The binder covers a mixed surface on pyridoxamine 5'-phosphate oxidase from Anaerosporobacter: strands bearing hydrophobic side chains, bordered by loops and a helix that carry arginine and lysine. It is a minibinder of 64 residues that lays two helices against this site. All structures and binding outcomes here are computed predictions, and none comes from an experiment.

Target sequence: MGQNCERTLTPDEIIWVLDRTNICRLGVAEDNQPFVLPMFYTYCANPDQITFRLLSRTNGLKMRCISVNGLVCIEVDIPVNGGFASVIGFGNAIIRCIGVDDCYNRRDEIEVCVFDITGRFYPSCL

Starting binder: SREEQIQDSKDDLPDMIEYLQEAIDKAKSEGKTEEAEKLQSNKEELIAIMEAVIKELEEIKAAS

Folding the sequences together gives this model.
Amino acid sequence: MGQNCERTLTPDEIIWVLDRTNICRLGVAEDNQPFVLPMFYTYCANPDQITFRLLSRTNGLKMRCISVNGLVCIEVDIPVNGGFASVIGFGNAIIRCIGVDDCYNRRDEIEVCVFDITGRFYPSCL
Amino acid sequence: SREEQIQDSKDDLPDMIEYLQEAIDKAKSEGKTEEAEKLQSNKEELIAIMEAVIKELEEIKAAS
Repeated sequence: MGQNCERTLTPDEIIWVLDRTNICRLGVAEDNQPFVLPMFYTYCANPDQITFRLLSRTNGLKMRCISVNGLVCIEVDIPVNGGFASVIGFGNAIIRCIGVDDCYNRRDEIEVCVFDITGRFYPSCL
Repeated sequence: SREEQIQDSKDDLPDMIEYLQEAIDKAKSEGKTEEAEKLQSNKEELIAIMEAVIKELEEIKAAS
């Protein structure tokens, strides 16, 4: 992926980027005010669907945002030879309970069903 | 608000880091060395973010 010009990533390159890290930036909104938070993610890709699964606490700002408006954005980027690769997905978020830890703290999962995903390579010009 | 966003991250990051440590330990026990190294790098990145978030939250509270 070492390119000297900006370009769009192929679908296979998008998957390659998603496999290189488990840290993303989740974009949420409340009353048209955007917020961006770092999250741990995994994902799966079905024939017609990429789905992100984000680990989160039960309460807080992002959960309040999603409970009112499930439209979210996910950004993932990594350094690559000659620049950076960036993937941006738009999707609908659903909150799911995945269990309780040893101290009875609820663990939740934010499931994001992606309806639009793109990737870009940006060259480093320094 | 910026304070609410930072507070949400501060509250969330310890659980993410703990989850990553559990995943690292599991990967090591299964001999998945490359996976464990990736997860270790992700954990170190989250720790750095948490330290920055704590510092910024302290600065915001001191300014108010």

Each design alters the template, the best binder up to that point. Changes always refer to binder residues.

The first design combines Q5D and E45D. In helix 1, Q5 lies against target F35 and L61 and hydrogen-bonds to the V36 backbone; in helix 2, E45 rests on target I23. The pair is predicted to bind worse and is dropped. The binder can no longer be placed reliably. The shorter aspartates may fail to reach these surfaces, but neither can be blamed alone.

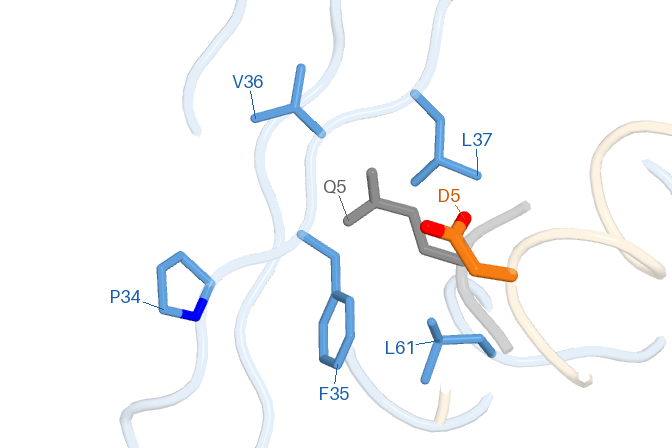
Q5D beside target F35, V36 and L61, with the old side chain gray, the new one orange and target residues blue. These views use one predicted model apiece and draw its polar contacts as dashes; only those that persist from model to model count as bonds in the text.

Next come D15Y and A23M in helix 1, where D15 forms a salt bridge with target R57 and A23 has no lasting contact. This design is predicted to bind better and becomes the template. Y15 spreads across target L55, S56, R57 and R107 and hydrogen-bonds to the D108 backbone, while M23 reaches target F40. Both larger side chains probably help by burying more surface.

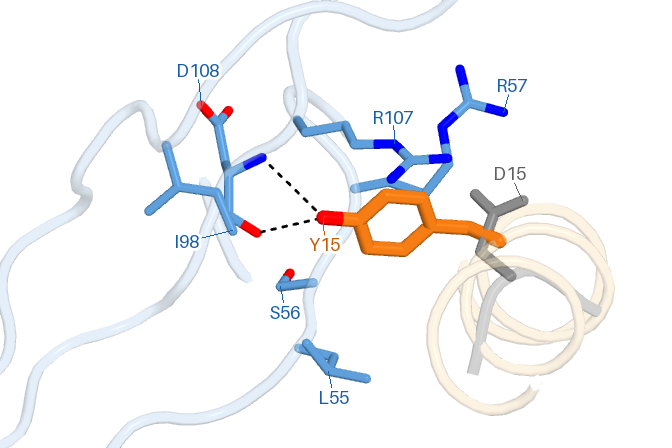
D15Y among target L55, S56, R57, R107 and D108.

S1G removes the side chain of the binder's first residue, which only grazes target F35. Predicted binding is about the same, so S1 stays. Glycine makes equally faint contact, suggesting that this position contributes little.

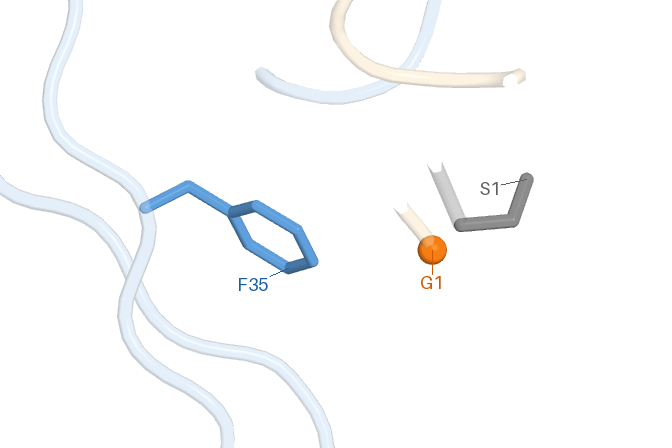
S1G near target F35.

E18Q and M23W alter a glutamate now paired with target R107 and the methionine on target F40. The design is predicted to bind much like the template and is not kept. Q18 loses the salt bridge, while W23 covers target F40 and T42. A loss and a gain may cancel, or both may be small.

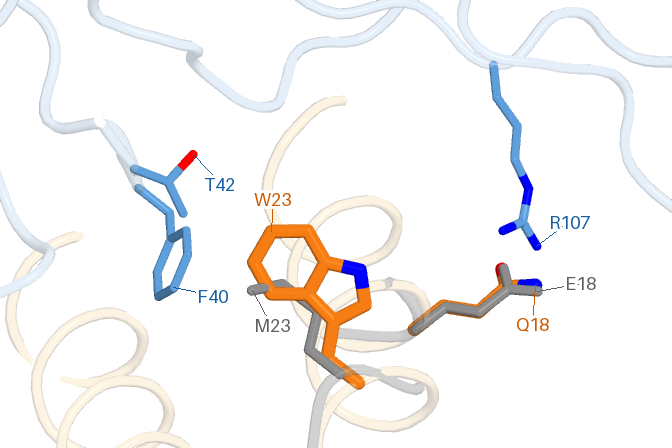
M23W and E18Q with target F40, T42 and R107.

D8E lengthens an aspartate that pairs with target K62 and hydrogen-bonds to the L61 and K62 backbone, while Y15D removes the ring from the target's L55 patch. Together they are predicted to bind worse, and the template stands. E8 preserves those polar links, whereas D15 trades the ring's broad contact for a salt bridge to target R57. That makes Y15D the likelier cause.

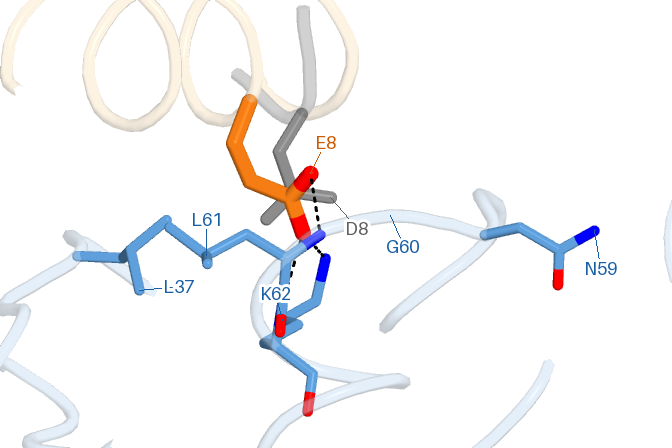
D8E against target L37, G60, L61 and K62.

Y15A, made alone, cuts back the side chain spanning target L55, S56, R57 and R107. It is predicted to bind worse, so tyrosine remains. Alanine just brushes target L55, which supports the idea that the ring's coverage matters.

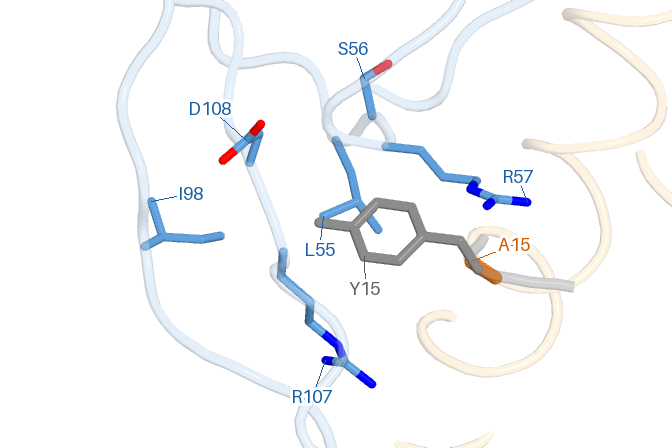
Y15A with target L55, S56, R57 and R107.

M16N and Y19V shrink two helix 1 residues: M16 touches target M39, and Y19 touches target L55 and I98. The result is predicted to bind better, and both changes enter the template. N16 and V19 each meet target L55, with V19 also against R107. Smaller side chains may let the helix settle more comfortably, though their separate effects are unknown.

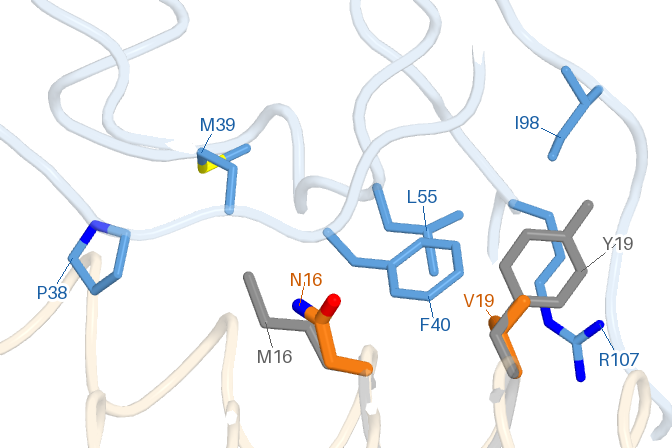
Y19V and M16N near target M39, L55, I98 and R107.

Y15W enlarges the ring that hydrogen-bonds to the target's D108 backbone, and L20I reshapes a leucine lying on target F40 and L55. Predicted binding is far worse, and neither is kept. W15 adds target I98 but lacks the hydrogen bond, while I20 retains only F40. Either the bulkier ring or isoleucine's branching near the backbone could spoil the fit.

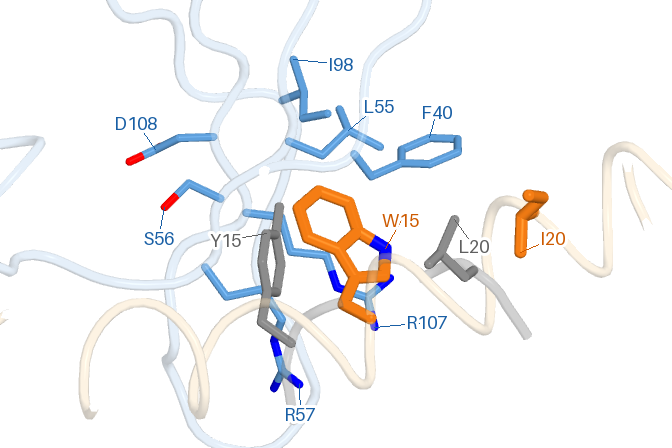
Y15W and L20I with target F40, L55, I98, R107 and D108.

D12E and L46T involve both helices. D12 engages the target's R57 backbone and K62 charge, and L46 sits among target I23, P38, M39 and F40. This design is predicted to bind far worse and is discarded. E12 keeps its polar contacts and adds target S56, but T46 scarcely reaches I23 and F40. Lost hydrophobic packing at binder position 46 is the simpler explanation, although the longer acid may contribute.

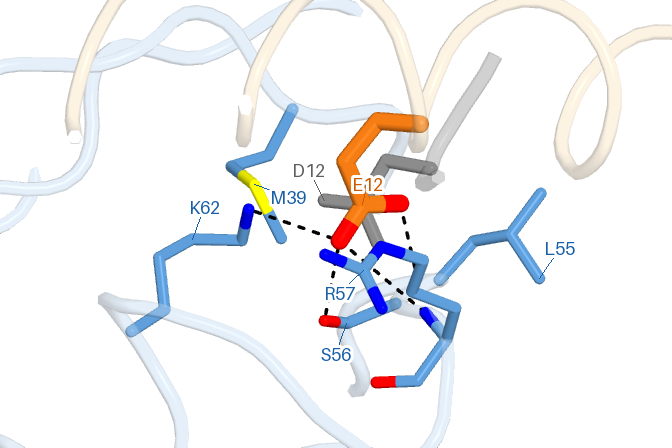
D12E beside target S56, R57 and K62.

M23A and I49A trim the methionine on target F40 and an isoleucine on target I23 and P38. The trimmed binder is predicted to bind worse, leaving the template in place. A23 has no stable contact and A49 reaches only target P38, so the pair probably leaves more hydrophobic surface uncovered.

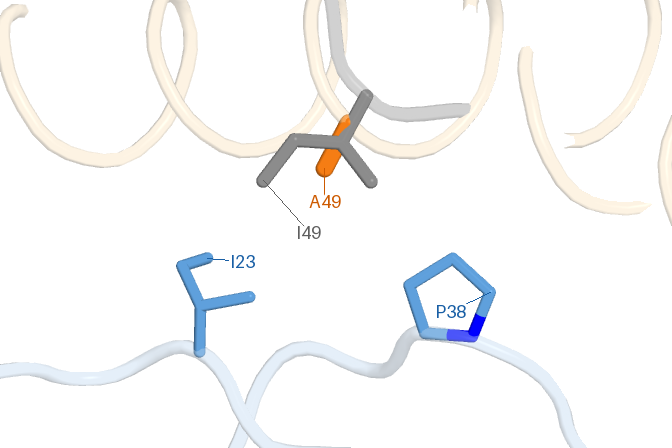
I49A with target I23 and P38.

N42S shortens a helix 2 residue that touches and hydrogen-bonds to target N22. It is predicted to bind better and is carried forward. Serine keeps that hydrogen bond and now contacts target F40, so a small polar group seems to suit this edge of the hydrophobic patch. Binder Y15 loses its bond to target D108, suggesting that this bond is dispensable.

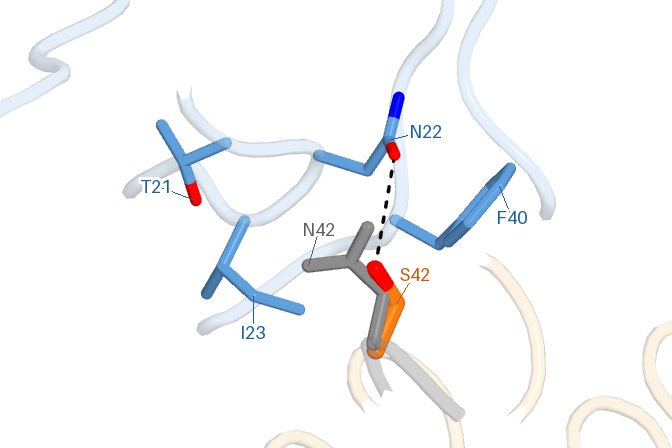
N42S among target T21, N22, I23 and F40.

Q5M replaces the glutamine that rests on target F35 and hydrogen-bonds to the V36 backbone. Predicted binding hardly moves, and Q5 is retained. Methionine gives up the hydrogen bond but touches target L37 as well as F35, apparently an even trade.

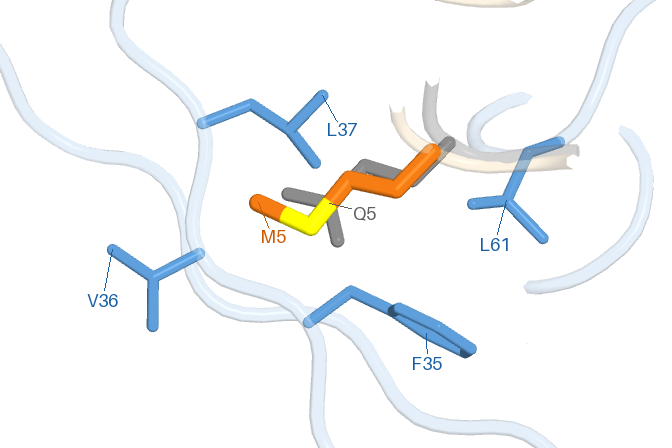
Q5M with target F35, V36 and L37.

The same Q5M change at target F35 is then paired with M50L, in a helix 2 residue that only skims target P38. The combination is predicted to bind far worse and is set aside. M5 touches target F35, L37 and L61, while L50 has no consistent partner. Since Q5M alone is neutral, the evidence points to M50L, at least in this pairing. The faint contact it loses does not explain so large an effect.

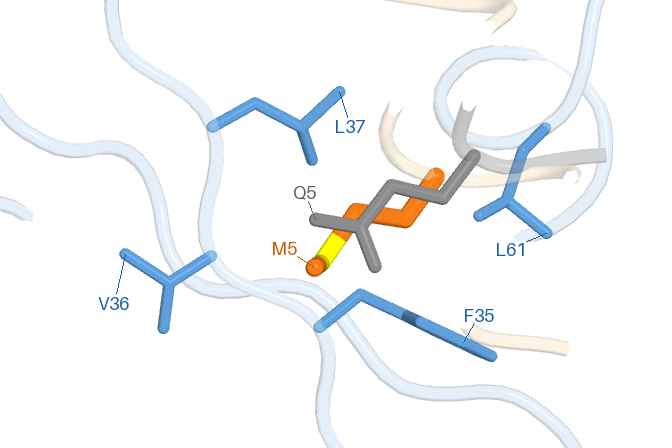
Q5M beside target F35, L37 and L61.

L20A cuts down the leucine that bridges target F40 and L55. This single change is predicted to make binding far worse, so leucine stays. Alanine reaches only F40, and distant contacts shift: binder D8 switches its salt bridge from target K62 to R57, and binder Q5 loses its backbone hydrogen bond. Leucine may therefore help position the whole helix.

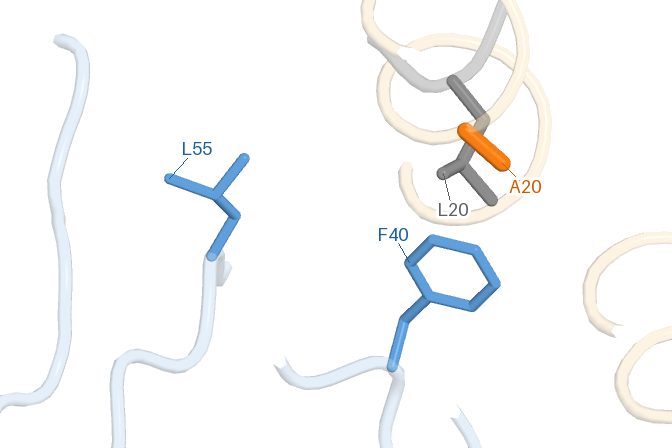
L20A with target F40 and L55.

Y15D now appears alone, replacing the ring on target L55, S56, R57 and R107. The design is predicted to bind far worse and is not adopted. Aspartate again pairs with target R57, but an exposed salt bridge seems a poor substitute for broad aromatic packing.

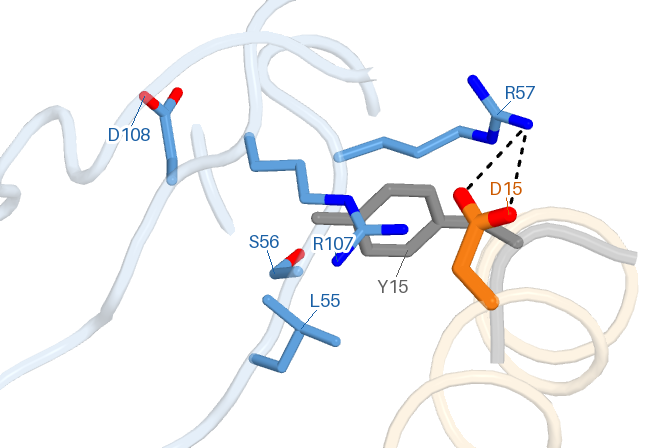
Y15D among target L55, S56, R57 and R107.

K26Q and S41A change one residue in each helix, neither in regular contact with the target. Predicted binding is essentially unchanged, and the template is kept. The new side chains also stay clear of the target, which likely explains the result.

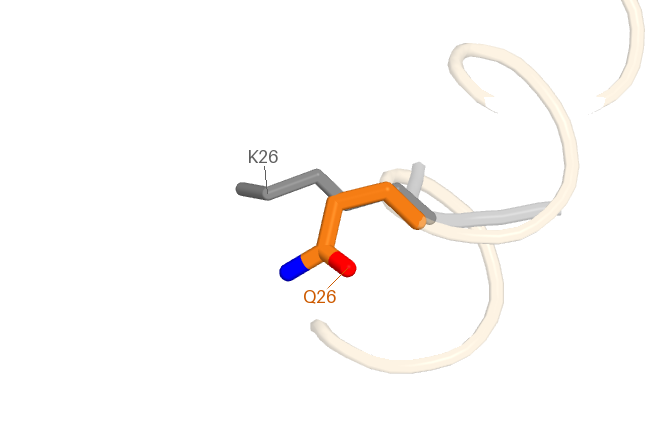
K26Q, with no target residue near enough to draw.

The best design carries D15Y, M16N, Y19V, A23M and N42S. It is predicted to bind far better than the starting binder, with a confidently modelled interface.

Final binder: SREEQIQDSKDDLPYNIEVLQEMIDKAKSEGKTEEAEKLQSSKEELIAIMEAVIKELEEIKAAS

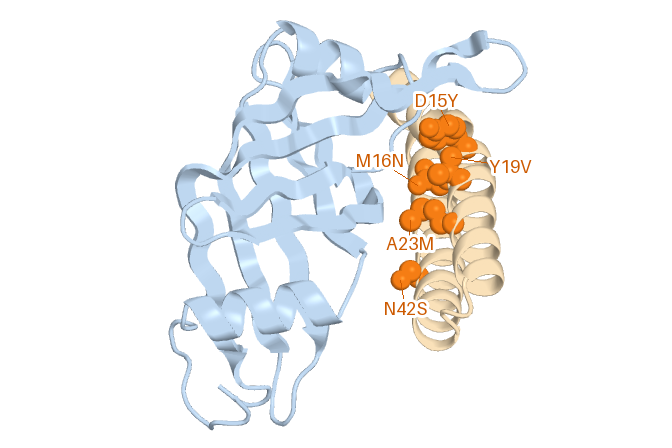
The final complex, with the target pale blue, the binder pale orange and side chains that differ from the start as orange spheres.

The predictions favor a binder that closely covers the target's L55 and F40. The clearest requirements are tyrosine at binder position 15, lying across target L55, S56, R57 and R107, and leucine at 20, spanning F40 and L55. A small hydrogen-bonding serine at 42 suits target N22. Evidence from paired changes supports compact residues at binder positions 16 and 19, a sizeable hydrophobic side chain at 23, and leucine and isoleucine at 46 and 49 over target I23, P38 and M39.

At the rim, the favored design keeps aspartates at binder positions 8 and 12 beside target K62 and the nearby backbone, while positions 1, 26 and 41 tolerate the changes tried. Position 5 accepts glutamine or methionine, with binder M50 best left in place. The predictions argue against small or acidic residues at 15, shortening the hydrophobic side chains at 20, 46 and 49, and assuming that a conservative substitution will preserve the fit.